Biochemist: What stands out at this site is an arginine, a long, positively charged side chain on a loop whose other residues are mostly small and greasy. The target is a protein-tyrosine-phosphatase from Actinomycetes, possibly one domain of it, and the binder is a nanobody. Both are numbered sequentially along the chains shown.
Target sequence: MTVSPGLPGAPFRVLTVCTGNICRSPAVERLLAAGLAGGFRGGPPGPGGVEVGSAGTRAVVGAPISPQMAVLVAGRGVAADAFAARQLQESVVREADLVIALTRAHRSAVVELVPAAVRRTFTLRELARLAPLVDPAQLAAAGPRPAERLRALLPLAAAQRGQVAATPQDDDVTDPIGGSDALYARVFAQMEQAVEVVVGAVRRP
Starting nanobody: QVQLVETGGGLVQPGGSLRLSCTASGFTGKIDYMTWYRQAPGKQRELVAVIFPETGATNYTDSVRGRFTISRDNTKNMVYLQMNSLKPEDTAVYYCNVNNSKSWGQGTQVTVSS
What does the starting interface look like?

Structural biologist: The arginine is the target's Arg58, in a loop running from Thr57 to Ala63. The binder's Asp32, in CDR1, forms a salt bridge with it. Tyr33 packs on Arg58 and Val60 and hydrogen-bonds to the backbone of Arg58 and Ala59. In CDR2, Phe52 packs on the target's Ile22, Val60 and Ile177, Val50 on Val60, and Thr55 on Gly178. In CDR3, Asn99 packs on Arg58 and Asn100 hydrogen-bonds to Gln87. The framework adds Tyr37, bonded to the backbone of Val61, and Leu47, against Gly62 and Ala63. These structures are modelled, and every verdict on binding is likewise computed, from how well a structure prediction model rated the interface; nothing here is measured.

Biochemist: Take the starting design as the reference. The first variant carries Tyr33Trp in CDR1 and Asn99Asp in CDR3, both beside Arg58. How does it fare?

Structural biologist: It is a better predicted binder and becomes the reference. Trp33 gives up the tyrosine's hydrogen bonds but packs on Arg58, Ala59 and Val60. Asp99 replaces simple packing with a salt bridge to Arg58, a natural match of opposite charges that probably helps. Elsewhere, the binder's Asn59 gains hydrogen bonds to the backbone of Pro64 and Ile65, while Asn100 loses its bond to Gln87. The edits came together, so neither can claim the gain.

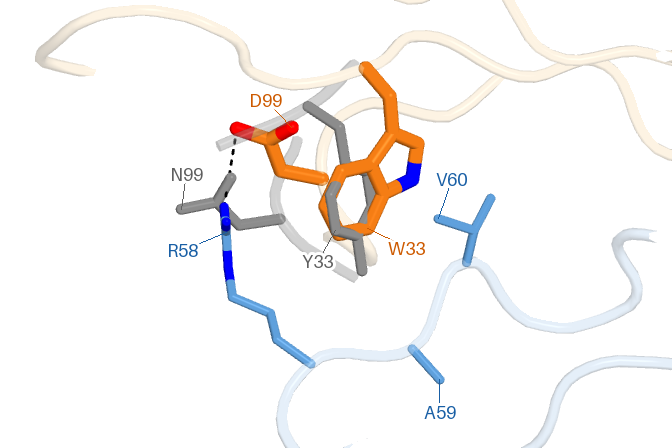
Tyr33Trp and Asn99Asp near the target's Arg58, Ala59 and Val60, with the old side chains in gray, the new ones in orange and the target's residues in blue. In every panel, a dashed line is a polar contact in that particular model; the text follows the consensus of the predictions, so the two can differ.

Biochemist: Next, Asp32Arg in CDR1 with Asn59Asp in CDR2. Asp32 is salt-bridged to Arg58, and Asn59 sits by Pro64, Ile65 and Pro67.

Structural biologist: The pair is predicted to be strongly deleterious, so the reference stays. The model doesn't settle on a reliable placement for this variant, which leaves no new contacts to interpret. A likely contributor is Arg32, which would set one positive charge against another at Arg58. Asn59 had been hydrogen-bonding to the backbone of Pro64 and Ile65, and the share of the loss due to Asp59 is unknown.

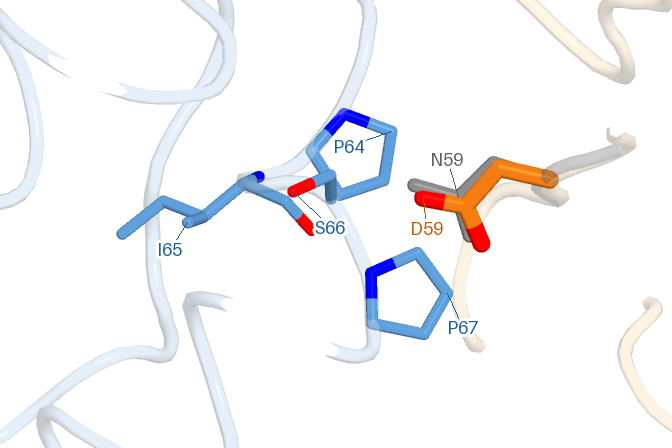
Asn59Asp, laid onto the earlier design's pose, near the target's Pro64, Ile65, Ser66 and Pro67.

Biochemist: What about Phe52Ile in CDR2 together with Asn100Glu in CDR3?

Structural biologist: That variant ranks far lower, and the reference is unchanged. Phe52 packs on Ile22 and Val60, and Asn100 now hydrogen-bonds to the backbone of Ala59. Again the predicted pose is too uncertain to show what replaces those contacts. Isoleucine is greasy but smaller and has no ring, so it may fill the space less well. The glutamate could also be at fault; this pair can't separate them.

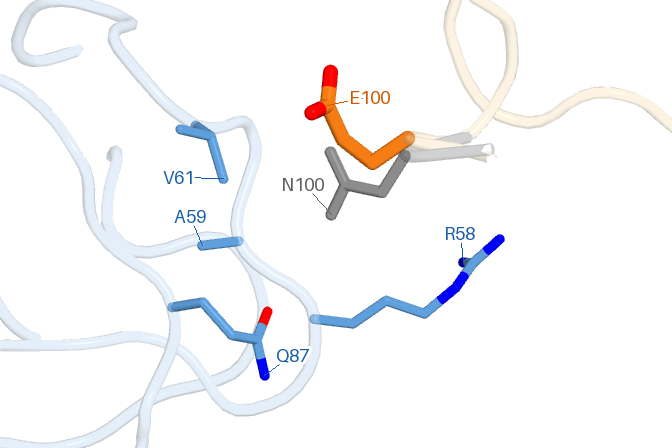
Asn100Glu, laid onto the earlier design's pose, near the target's Arg58, Ala59, Val61 and Gln87.

Biochemist: Then Thr55Ile, at the CDR2 position that touches Gly178, with Asn100His.

Structural biologist: A predicted loss, plain rather than large; the reference holds. On paper the contacts look richer. Ile55 packs on Ile177 as well as Gly178, and His100 keeps the hydrogen bond to the backbone of Ala59 while adding packing on Arg58 and Ala59. The contacts therefore don't explain the drop, and they are a reminder that more touching is not automatically better.

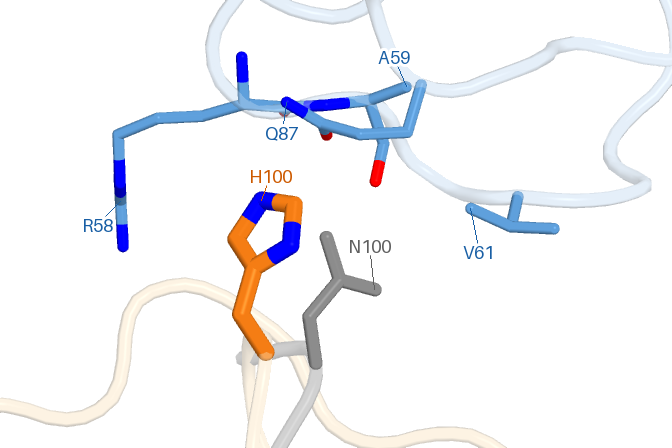
Asn100His near the target's Arg58, Ala59, Val61 and Gln87.

Biochemist: Consider two larger aromatic side chains: Val50Phe in CDR2 and Asn100Tyr in CDR3.

Structural biologist: This variant is a much poorer predicted binder, and the reference is kept. Val50 packs on the target's Val60, and Asn100 bonds to the backbone of Ala59. With both edits in place, the predicted arrangement can't be trusted. Both new side chains are much bulkier, so crowding is a reasonable suspicion, though which one matters more is open.

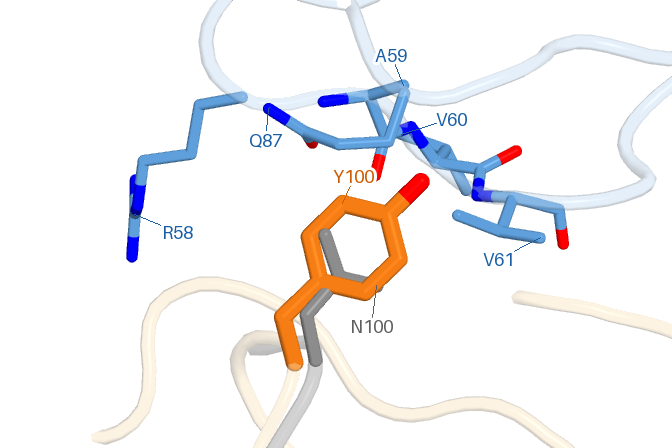
Asn100Tyr, laid onto the earlier design's pose, near the target's Arg58, Ala59, Val60, Val61 and Gln87.

Biochemist: Asp32Tyr and Asn100Asp come next. One removes an acid near Arg58; the other adds one close by.

Structural biologist: The combination is predicted to be highly deleterious, so it isn't carried forward. In the reference, Asp32 both packs on Arg58 and pairs with its charge. Tyrosine is uncharged and can't form that salt bridge, which may account for part of the loss. Asp100 doesn't evidently make up for it, but without a dependable pose its own effect can't be read.

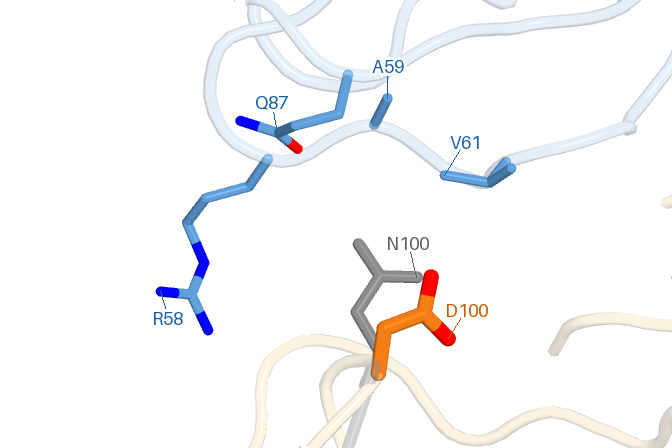
Asn100Asp near the target's Arg58, Ala59, Val61 and Gln87.

Biochemist: What happens with Phe52Ser and Thr58Asn, both in CDR2?

Structural biologist: It ranks worse, by a plain margin, and the reference remains. Ser52 has no lasting contact with the target, where Phe52 had packed on Ile22 and Val60. Trp33 turns to Ile22 and Ile177 instead, but gives up Arg58 and Ala59. Serine is small and polar, so it probably can't fill a greasy space. Thr58 only grazed Pro67, and Asn58 makes no steady contact; its contribution isn't isolated.

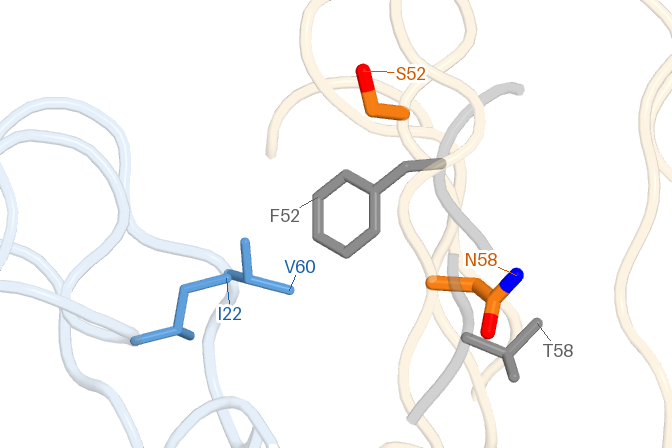
Phe52Ser and Thr58Asn near the target's Ile22 and Val60.

Biochemist: Now a single edit, Thr55His, facing Gly178.

Structural biologist: This one is predicted to be beneficial, and His55 joins the reference alongside Trp33 and Asp99. As the only edit, it accounts for the gain. Yet both threonine and histidine pack on Gly178, so the listed contacts don't reveal why. Histidine's larger, ring-shaped side chain may cover the glycine more fully, but that is an inference.

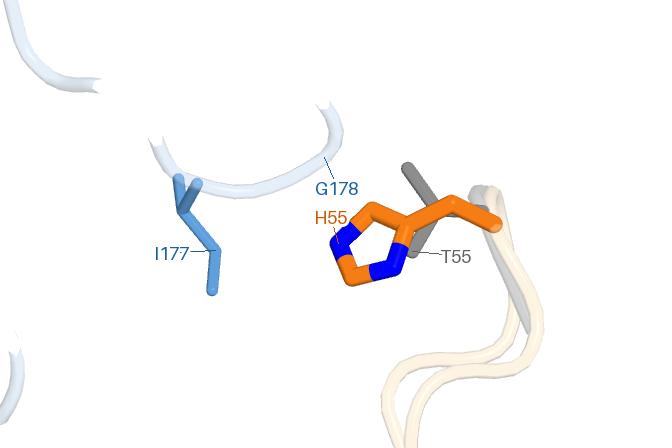
Thr55His near the target's Ile177 and Gly178.

Biochemist: Another single edit: Ser101Pro in CDR3, where the serine has no steady contact with the target.

Structural biologist: Against the updated reference it is a poorer predicted binder, so Ser101 stays. Pro101 doesn't reach the target steadily either, so direct contacts offer no explanation. Proline stiffens the backbone, and an effect on the shape of CDR3 is possible.

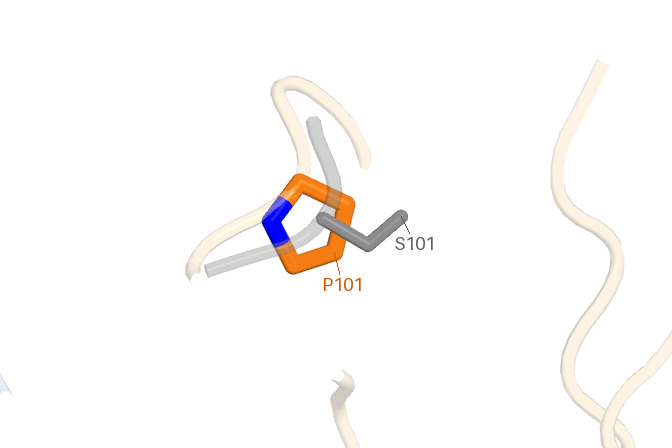
Ser101Pro, with no target residue close enough to be drawn.

Biochemist: Asp32Ala with Trp33Ile changes two neighbours in CDR1. What is the prediction?

Structural biologist: A large predicted loss; both original residues stay. Asp32 holds a salt bridge with Arg58, and Trp33 packs on Arg58, Ala59 and Val60. Alanine has no charge to offer the arginine, and isoleucine replaces a broad ring with a smaller side chain. Either could hurt, but the pose is too unsure to divide the blame.

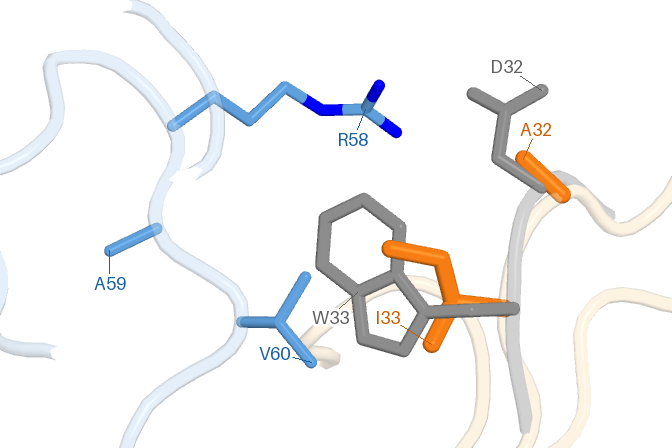
Trp33Ile and Asp32Ala, laid onto the earlier design's pose, near the target's Arg58, Ala59 and Val60.

Biochemist: Phe52Leu, on its own, keeps the position greasy. Does leucine serve as well as phenylalanine?

Structural biologist: No, it ranks far worse, and this time one edit carries the whole effect. Phe52 packs on Ile22, Val60 and Ile177; Leu52 keeps only Ile177. Asn59 also loses its hydrogen bond to the backbone of Pro64. Leucine is greasy but smaller and lacks a ring, so it likely can't span the same patch. Phe52 remains in the reference.

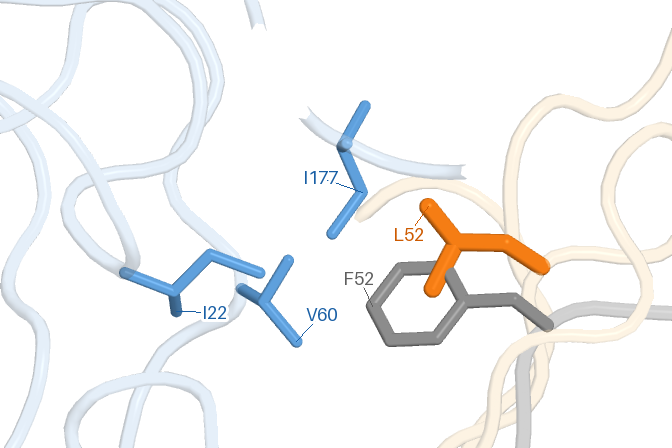
Phe52Leu near the target's Ile22, Val60 and Ile177.

Biochemist: Methionine is longer and more flexible. How does Phe52Met do when paired with Asn100His?

Structural biologist: It is a far poorer predicted binder, leaving the reference as it was. Met52 holds on to Ile22 and Ile177 but drops Val60. His100 again keeps the bond to the backbone of Ala59 and packs on Arg58 and Ala59. Losing the flat ring at 52 may matter, although His100 could contribute to the loss too.

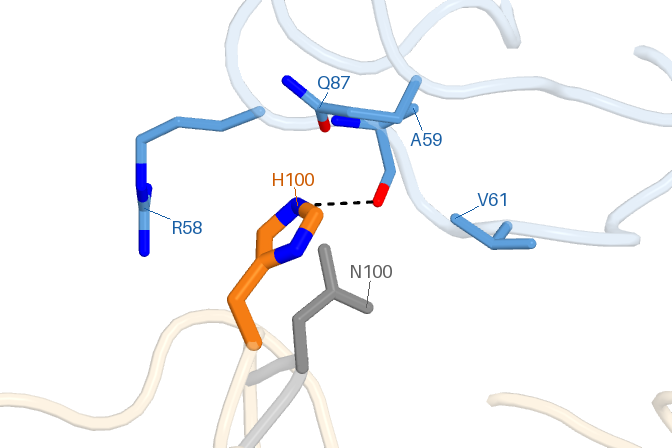
Asn100His near the target's Arg58, Ala59, Val61 and Gln87.

Biochemist: Phe52Tyr alone keeps the ring and adds a hydroxyl.

Structural biologist: It is predicted to be deleterious, though less severely than Phe52Leu. Tyr52 still packs on Ile22 and Val60 but loses Ile177. The added polar group probably suits these greasy surroundings poorly. The reference keeps Phe52.

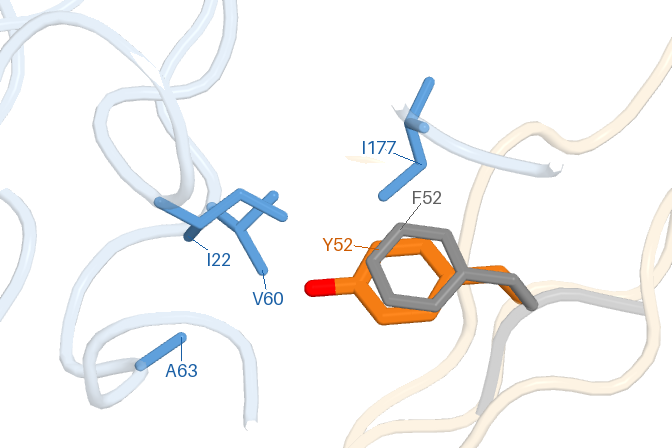
Phe52Tyr near the target's Ile22, Val60, Ala63 and Ile177.

Biochemist: Thr35Tyr in CDR1 goes with His55Met in CDR2. Thr35 comes only marginally near Val60; His55 packs on Gly178.

Structural biologist: The variant ranks much lower and is not adopted. No trustworthy pose emerges, so the fate of either contact is unknown. Tyr35 is far bulkier than threonine and may disturb its surroundings, but the loss of His55 is an equally open suspect.

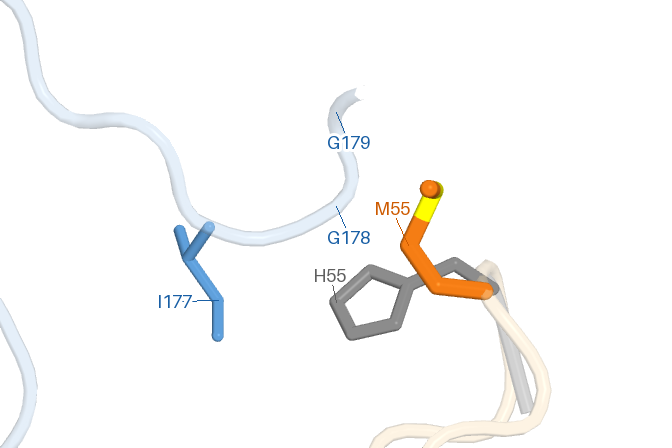
His55Met, laid onto the earlier design's pose, near the target's Ile177, Gly178 and Gly179.

Biochemist: Trp33His is combined with Ser101Pro, the proline edit seen earlier by itself.

Structural biologist: Together they are a predicted gain, and both enter the reference. His33 hydrogen-bonds to the backbone of Ala59 and still packs on Val60, though it no longer packs on Arg58 or Ala59. Pro101 now packs on Val61. Lys30 gains a hydrogen bond from its own backbone to Arg58, and Asn100 packs on Gln87. There are costs: Asp32 loses its salt bridge and Asn59 its bonds to the backbone of Pro64 and Ile65. Since Pro101 alone ranked lower beside Trp33, its value seems to depend on context. Whether His33 would help without it is untested.

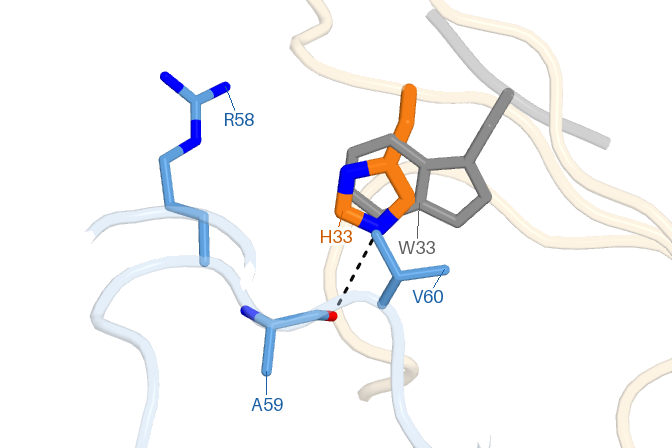
Trp33His near the target's Arg58, Ala59 and Val60.

Biochemist: From that reference, what do His33Val and Thr35Tyr do?

Structural biologist: They are predicted to be strongly deleterious together, so His33 and Thr35 stay. Valine's side chain cannot hydrogen-bond to the backbone of Ala59 as His33 does, a plausible part of the loss. Tyr35 may add to it, and the unreliable pose prevents a finer reading.

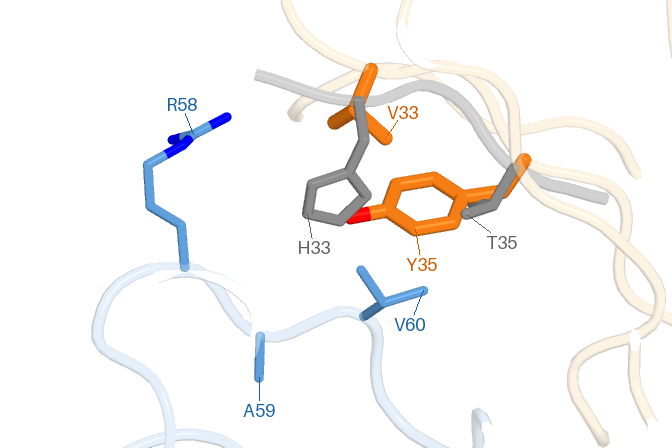
His33Val and Thr35Tyr near the target's Arg58, Ala59 and Val60.

Biochemist: And Lys30Arg with Phe52Val?

Structural biologist: It ranks far worse, and the reference stands. Lys30 reaches Arg58 through its backbone, so swapping its side chain doesn't directly remove that bonding group. Valine is much smaller than phenylalanine and has no ring, so poorer filling against Ile22, Val60 and Ile177 is the likelier problem. Still, the edits aren't separated, and no clear pose is available to check.

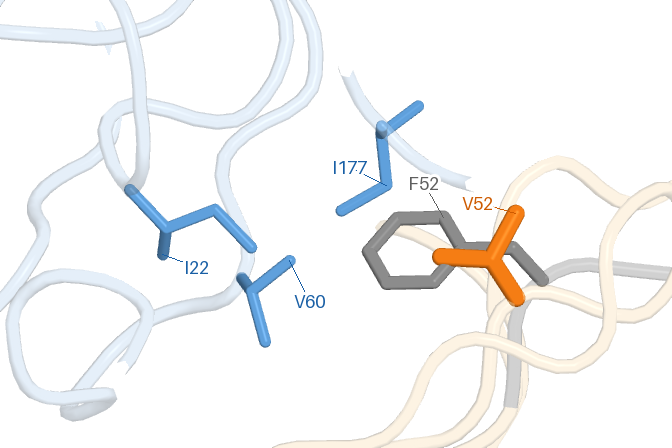
Phe52Val near the target's Ile22, Val60 and Ile177.

Biochemist: That was the last variant. Which design comes out best?

Structural biologist: The one carrying Tyr33His, Thr55His, Asn99Asp and Ser101Pro. It ranks far better than the starting design, with a confidently predicted interface, though whether it really binds is unknown.
Final nanobody: QVQLVETGGGLVQPGGSLRLSCTASGFTGKIDHMTWYRQAPGKQRELVAVIFPEHGATNYTDSVRGRFTISRDNTKNMVYLQMNSLKPEDTAVYYCNVDNPKSWGQGTQVTVSS

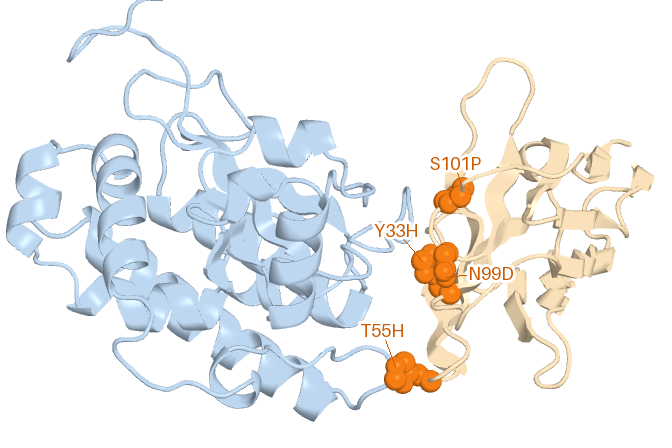
The whole final complex, with the target in pale blue, the binder in pale orange and the side chains that differ from the start as orange spheres.

Biochemist: What, then, does this target want from a binder?

Structural biologist: The predictions favor phenylalanine at 52 above all. It lies against Ile22, Val60 and Ile177, and every replacement ranks lower. Leucine and tyrosine do so as single edits, which suggests a need for both a ring and a greasy surface.

Around Arg58, they favor acids. Asp99 supplies the salt bridge in the final design, while Asp32 packs on the arginine. Arginine, tyrosine and alanine at 32 all sit in variants that rank far lower, though always with a second edit.

At 33, a ring that packs on Val60 looks suitable, and histidine adds a bond to the backbone of Ala59. Isoleucine and valine appear only in losing pairs. At 55, histidine against Gly178 is a clear single-edit gain over threonine; isoleucine and methionine rank lower in pairs.

Asn100 is best left alone: glutamate, histidine, tyrosine and aspartate all appear in poorer variants, none tested singly. Keeping Val50 against Val60, and avoiding tyrosine at 35, is also favored, with the same caution. Pro101 is favored alongside His33, not beside Trp33. Tyr37, on the backbone of Val61, and Leu47, against Ala63, were never varied, so they are sensible to keep but untested.